Client: The target is dihydrofolate reductase from Bacillales: MITLIWAMSRNGVIGRNNQLPWRLPADLKFFKANTTGKTIVMGRKTWESMGSKPLPNRHSVVMTADPSYKAEGADVVHSVEEALTYAERGELMIIGGAGVFKHFLPLADRLIVTRIEEDIEGDVFFPDFSWEDFELVHEEQGVQDEKNPYDYRFLTYERRK

The starting minibinder is: ESNREKFKRLFDEYYKLYMAGKGNSKKAKKLEKELIELADLDPSLAQQWLMFEVDFEDARDDQ

In silico complex, binder last:
């Protein structure tokens, strides 16, 4: 089972200057809840943005074209086919960035999307794809408070049969 | 030593303590304070810290 998990603004932004252009701790708790105990696949930039350390209680896989890249505490793969071998025993979580999402979108069985209901300035966008291939199966309204100052919701999509 | 280099060194040390079940030790608490101060100075460090903070908080609850 291949699942993409991400957060984006209404206008599709997922990054700005190699960072998230928002602070939303409730989304990070949701992300942890959905990824703990699972294999997570990411690009090199995403891995390095986390200090090149694996998130606890997850199996980290870094996908890069660099054949000599080393990632202590993670497995390194150089193709989608290599990454897919990790899906044989459970759910494979694709966590970004944009290039890695683009590679896995054609293969995705499930999308877990945090949508922030405003336009936000950024320089990295979620890749174009056909939403018609997926059906919304769950929606949860996020709690807005002092620490989470956005209107946001958690959306789960499944690929149409 | 730049702020980014110092953060990396202290983060590596804190991470090792956390993984060893020593996230509530006096040493870990001192490192945490220094890491937060450095993160306040640099948005990229703040993002890295926030990403792990959720997991670090859960460990403190288990101890």
């Amino acid at each position: 089972m291949i699942t993409l998990i991400w957060a984006m603004s209404r206008n599709g932004v997922i990054g700005r200057n190699n960072q998230l252009p928002w602070r939303l701790p409730a989304d990070l708790k949701f992300f942890k809840a959905n990824t703990t105990g699972k294999t997570i696949v990411m690009g090199r930039k995403t891995w390095e943005s986390m200090g090149s350390k694996p998130l606890p209680n997850r199996h980290s896989v870094v996908m890069t074209a660099d054949p000599s890249y080393k990632a202590e505490g993670a497995d390194v793969v150089h193709s989608v086919e290599e990454a897919l071998t990790y899906a044989e025993r459970g759910e494979l979580m694709i966590i970004g960035g944009a290039g890695v999402f683009k590679h896995f979108l054609p293969l995705a069985d499930r999308l877990i999307v945090t949508r922030i209901e405003e336009d936000i300035e950024g320089d990295v966008f979620f890749p174009d794809f056909s939403w018609e291939d997926f059906e919304l199966v769950h929606e949860e309204q996020g709690v807005q408070d002092e620490k989470n100052p956005y209107d946001y919701r958690f959306l789960t999509y499944e690929r149409r049969k | 030593e730049s702020n980014r280099e110092k953060f990396k060194r202290l983060f590596d040390e804190y991470y090792k303590l956390y993984m060893a079940g020593k996230g509530n030790s006096k040493k870990a608490k001192k490192l945490e304070k220094e890491l937060i101060e450095l993160a306040d100075l640099d948005p990229s460090l703040a993002q890295q810290w926030l990403m792990f903070e959720v997991d670090f908080e859960d460990a403190r609850d288990d101890q």

Consultant: Every structure and binding effect here is a computed estimate, presumably reasonable but not measured.

Client: As a first step, is Y15D an upgrade over the starting binder?

Consultant: No, it's predicted to be a large downgrade. The binder's Y15, on helix 1, lies against target K53 and P54 and hydrogen-bonds to the P54 backbone. With aspartate, the binder cannot be placed reliably. A short, charged side chain probably replaces neither the ring's surface nor its reach.

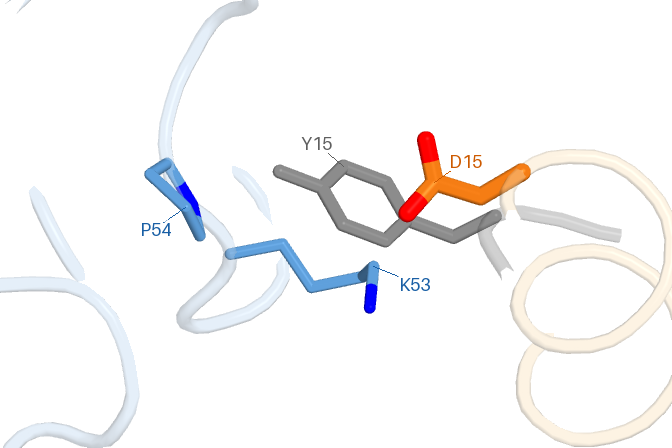
Y15D beside target K53 and P54, with the old side chain gray, the new one orange and target residues blue. Only one of the repeated predictions is pictured each time, with dashes for its possible hydrogen bonds; the discussion ignores those that don't recur across predictions.

Client: Would you keep the F52L variant or drop it?

Consultant: Drop it; predicted binding suffers badly. From helix 3, the binder's F52 nestles against target M50 and the loop from K53 to P56. The leucine variant has no dependable bound arrangement, which suggests that hydrophobicity alone is not enough here.

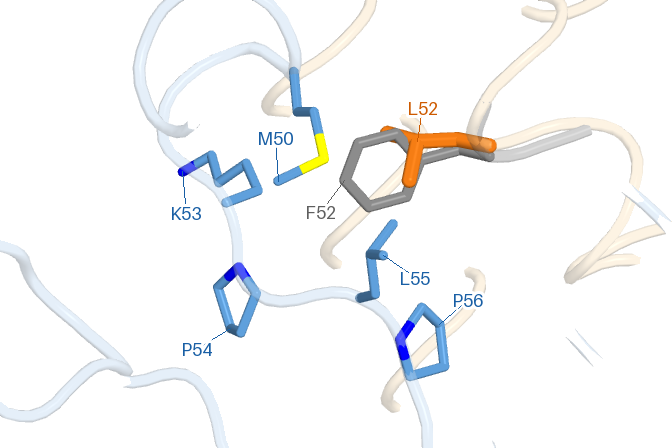
F52L among target M50, K53, P54, L55 and P56.

Client: Does a variant with both S44P and M51A retain less affinity than the incumbent, still our starting design?

Consultant: No, it's expected to retain about the same. On helix 3, position 44 only grazes target Q19 either way. M51 rests against target L28, M50 and L55, whereas alanine just brushes the last two. A new salt bridge from binder E53 to target R23 may compensate, but the two changes cannot be judged separately. Neither is kept.

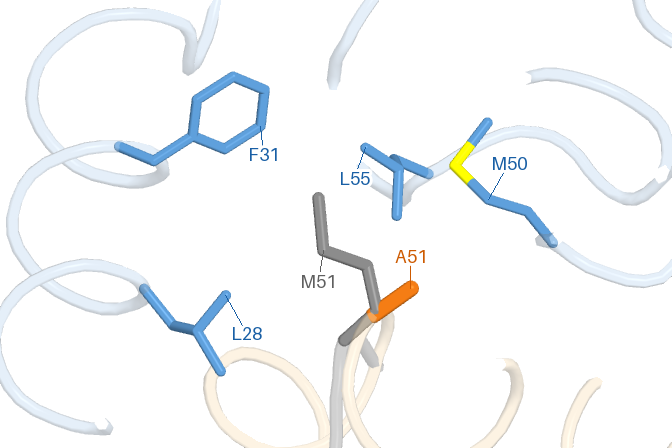
M51A near target L28, F31, M50 and L55.

Client: Is A46E an upgrade over the incumbent for binding?

Consultant: Yes, it's a predicted upgrade, and it becomes the incumbent. Alanine at this helix 3 position makes no lasting contact, while glutamate reaches target R23 and forms a salt bridge. Pairing those opposite charges apparently outweighs a lost contact between binder L50 and target L28.

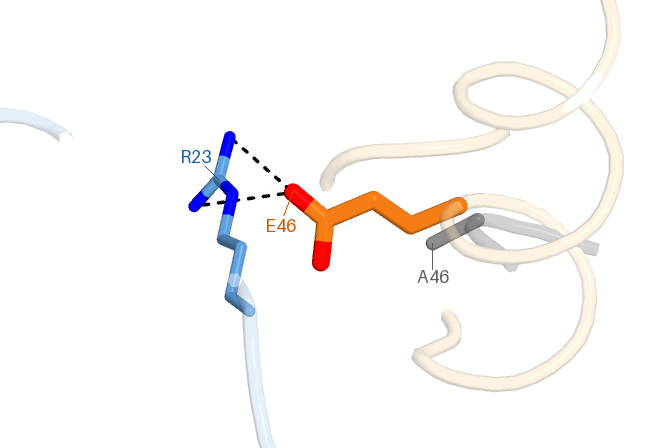
A46E beside target R23.

Client: Would you keep V54P or drop it?

Consultant: Either way; modelled binding hardly shifts, so valine stays. On helix 3, it touches target K29 and K32, and proline adds L28. Other contacts rearrange: binder E53 pairs with target K32, for example, while binder F52 loses target M50 and K53. The gains and losses may cancel.

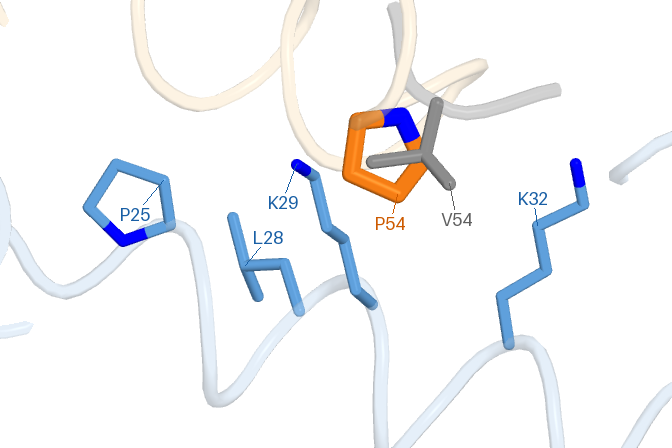
V54P near target P25, L28, K29 and K32.

Client: Does the Y15F variant retain less affinity than the incumbent?

Consultant: Yes, it's predicted to retain less, so tyrosine stays. Phenylalanine still lies against target K53 and P54 but lacks the hydroxyl that bonds to the P54 backbone. This step suggests that the hydrogen bond adds something beyond the ring's packing.

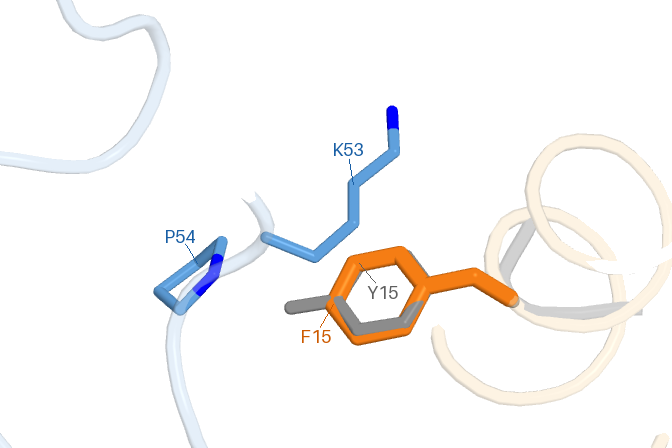
Y15F beside target K53 and P54.

Client: Is Y18F together with V54W an upgrade?

Consultant: Yes, it's a computed upgrade, and both changes join A46E in the incumbent. Tryptophan keeps valine's contacts with target K29 and K32, adds L28 and hydrogen-bonds to the P25 backbone. On helix 1, Y18 touches target P56, whereas F18 has no steady partner. The new contacts are tryptophan's, but this step cannot assign the gain to either change.

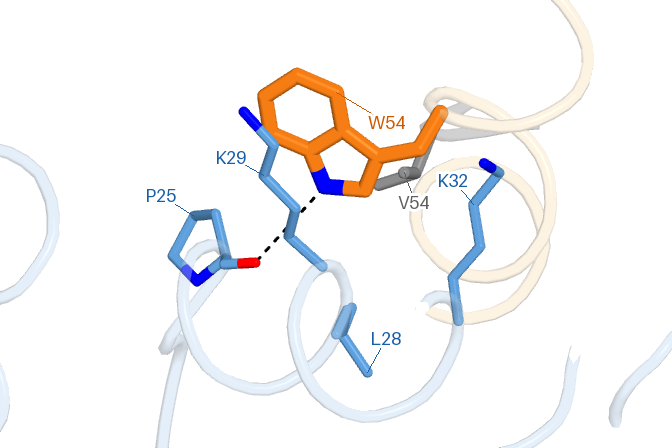
V54W near target P25, L28, K29 and K32.

Client: On this new incumbent, would you keep F52L or drop it?

Consultant: Drop it; predicted binding again suffers greatly. Leucine holds on to target L55 and P56 but loses M50, K53 and P54, and a new contact from binder Q48 to target G51 doesn't rescue it. The broad phenyl ring seems necessary to span this patch.

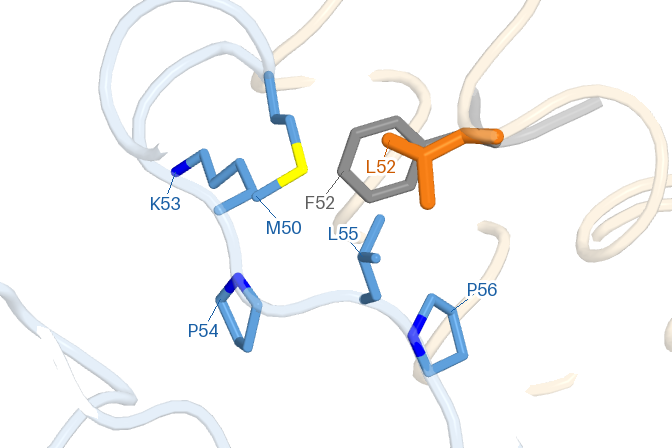
F52L among target M50, K53, P54, L55 and P56.

Client: Does the S44A variant retain less affinity?

Consultant: No, modelled affinity is about the same, and serine stays. Where serine skims target Q19, alanine sits against it and forms a hydrogen bond through its own backbone, an interaction that needs no particular side chain.

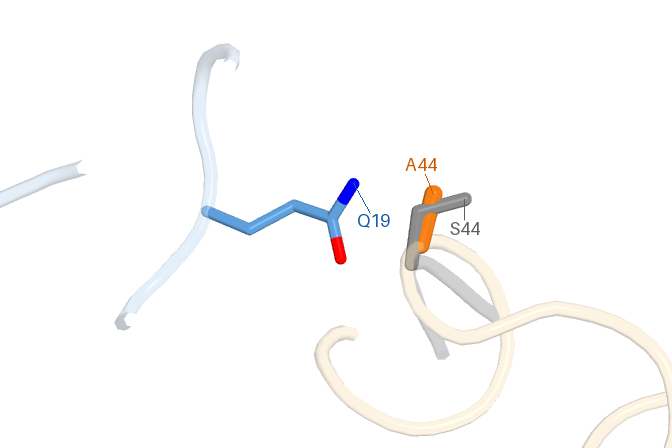
S44A beside target Q19.

Client: Is E46V an upgrade over the incumbent?

Consultant: No, it's a predicted downgrade, so glutamate remains. Valine touches target R23 but cannot form the salt bridge. Since alanine also fares worse than glutamate, the benefit probably comes from the negative charge.

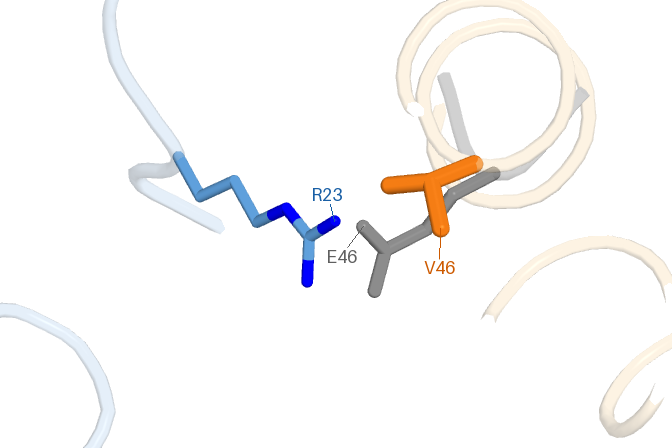
E46V beside target R23.

Client: Would you keep or drop a variant combining F18L and D55Y?

Consultant: Drop it; computed binding falls sharply, and no trustworthy complex emerges. Binder F18 has no stable contact to lose, but D55, on helix 3, meets target K32 and P56 and forms a salt bridge with R58. Trading that charge for a bulky ring is a plausible cause, though the two changes aren't separated.

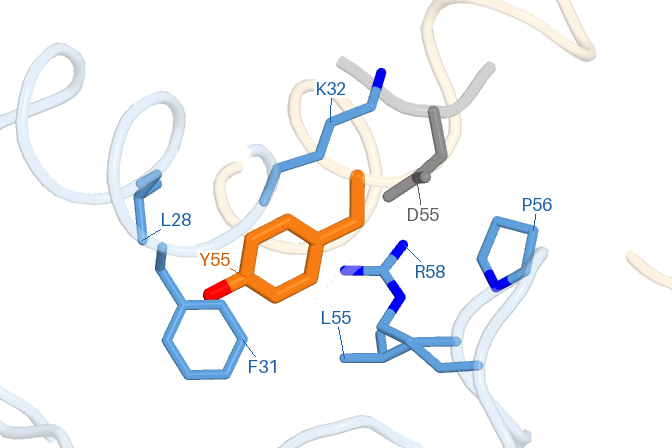
D55Y with nearby target residues, including K32, P56 and R58.

Client: Does S44F retain less affinity than the incumbent?

Consultant: No, it's expected to hold about as much, and it isn't adopted. Like alanine, phenylalanine turns a glancing contact with target Q19 into packing and a backbone hydrogen bond, while binder L50 loses target R23. The extra bulk brings no apparent benefit.

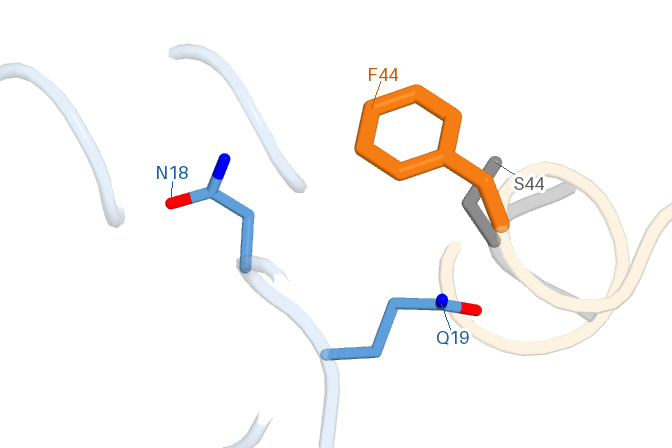
S44F near target N18 and Q19.

Client: Is F52V an upgrade for binding?

Consultant: No, it's a severe downgrade in the prediction, so phenylalanine stays. Of the target patch under the ring, valine only brushes L55 and P56. Binder W54 also loses its bond to target P25 and its contact with L28, hinting that F52 helps seat the rest of its helix.

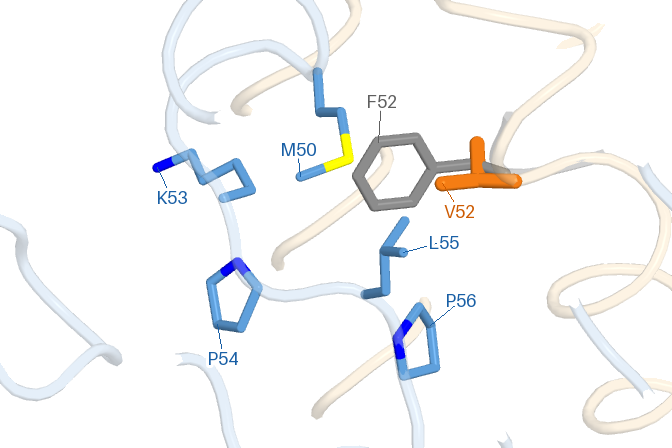
F52V among target M50, K53, P54, L55 and P56.

Client: Would you keep the F18V variant or drop it?

Consultant: Keep it; predicted binding improves, making this the incumbent. Neither phenylalanine nor valine touches the target consistently, and binder Q47 loses its contact with target Q19. The contacts don't explain this gain.

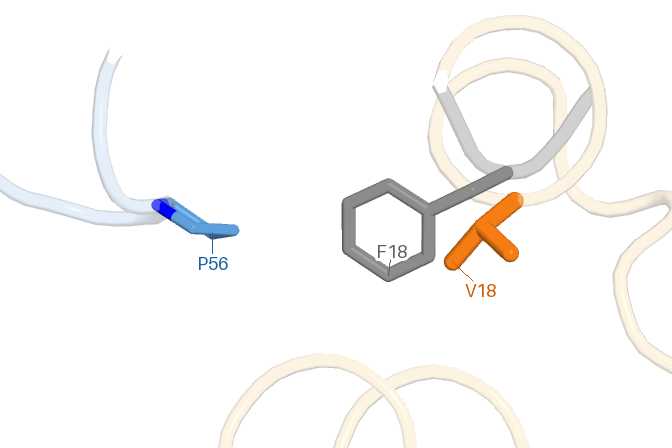
F18V near target P56.

Client: Does the W54Y variant retain less affinity?

Consultant: No, computed affinity is roughly unchanged, and tryptophan stays. Tyrosine keeps target K29 and K32 but gives up L28 and the hydrogen bond to P25. Those extra contacts therefore look dispensable, another reason for caution in crediting them with the earlier gain.

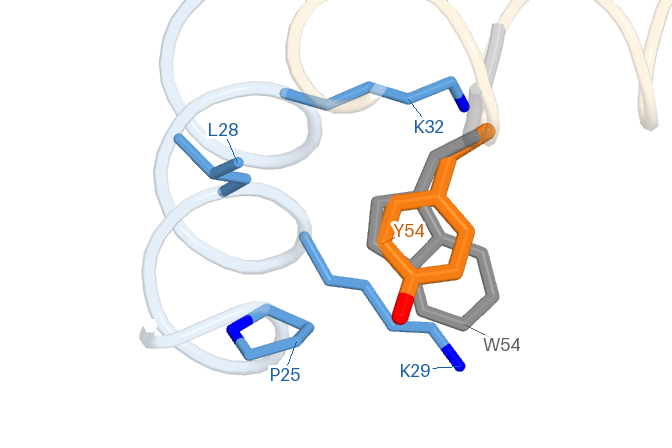
W54Y near target P25, L28, K29 and K32.

Client: Is Y15Q an upgrade over the incumbent?

Consultant: No, it's modelled as a large downgrade and is dropped. Glutamine scarcely reaches target K53 and P54, and tyrosine's backbone bond disappears, as does the packing of binder D12 against target K53. A polar group apparently needs the ring to position it.

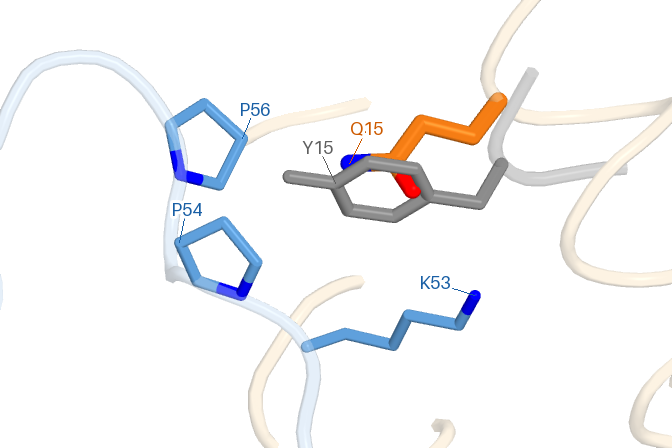
Y15Q near target K53, P54 and P56.

Client: Would you keep S44T or drop it?

Consultant: Either way; predicted binding barely moves, so serine remains. In this incumbent, serine both rests against target Q19 and bonds to it through the binder's backbone. Threonine keeps only the bond, which fits a position largely indifferent to its side chain.

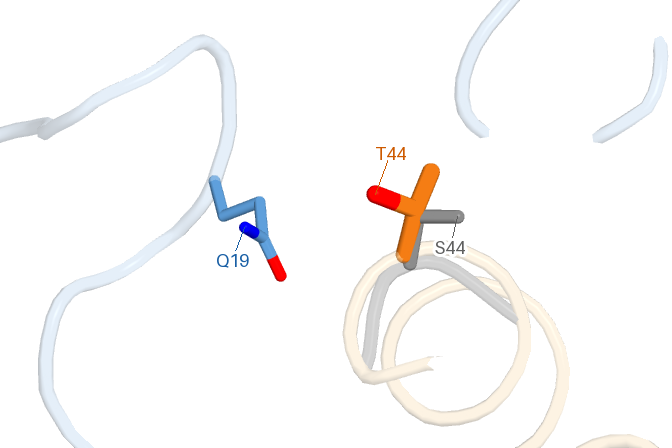
S44T beside target Q19.

Client: Does the D12G variant retain less affinity than the incumbent?

Consultant: No, it's predicted to retain about the same, and the incumbent stands. On helix 1, D12 lies against target K53 and forms a salt bridge with it, while glycine hardly makes contact. That charge pair seems to add little, perhaps because water competes for both partners.

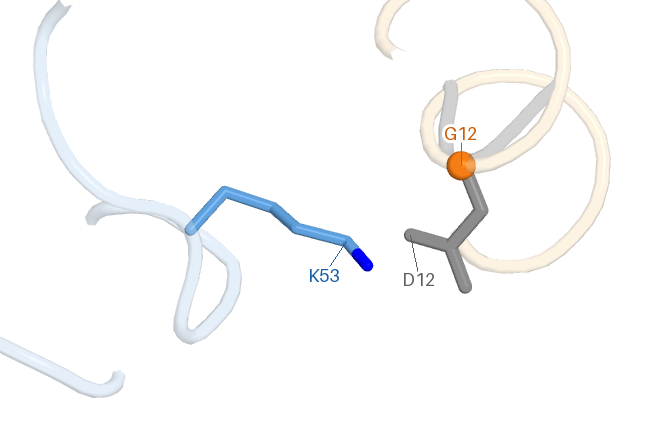
D12G beside target K53.

Client: Which design comes out best overall?

Consultant: The one carrying Y18V, A46E and V54W, which is predicted to bind far better than the start: ESNREKFKRLFDEYYKLVMAGKGNSKKAKKLEKELIELADLDPSLEQQWLMFEWDFEDARDDQ

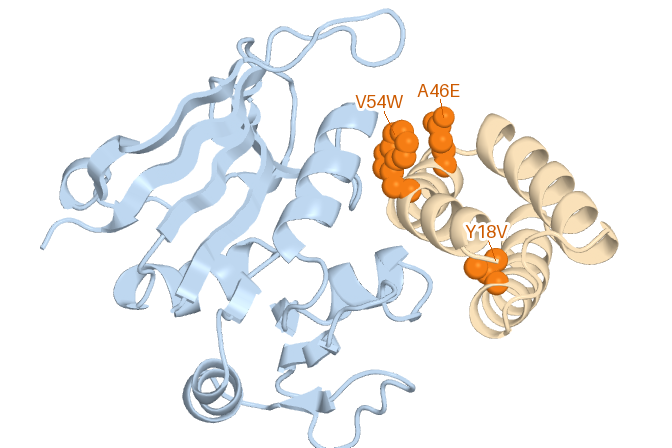
The final complex, with the target pale blue, the binder pale orange and side chains that differ from the start as orange spheres.

Client: What does this target want from a binder?

Consultant: The predictions favor two aromatic anchors against the target's K53 to P56 loop: phenylalanine at binder position 52 for broad packing, and tyrosine at 15 for both its ring and its hydroxyl. They also favor glutamate at 46, opposite target R23. Binder D55, paired with target R58, looks worth preserving, though the evidence comes from a double change.

Elsewhere on the binder, tryptophan and tyrosine serve about equally at 54, and valine beats phenylalanine at 18 for unclear reasons. Position 44 accepts varied side chains, 12 can lose its salt bridge, and 51 tolerates alanine, at least alongside S44P. The predictions argue against smaller aliphatic residues at 52, removing the ring or hydroxyl at 15, and giving up the negative charge at 46.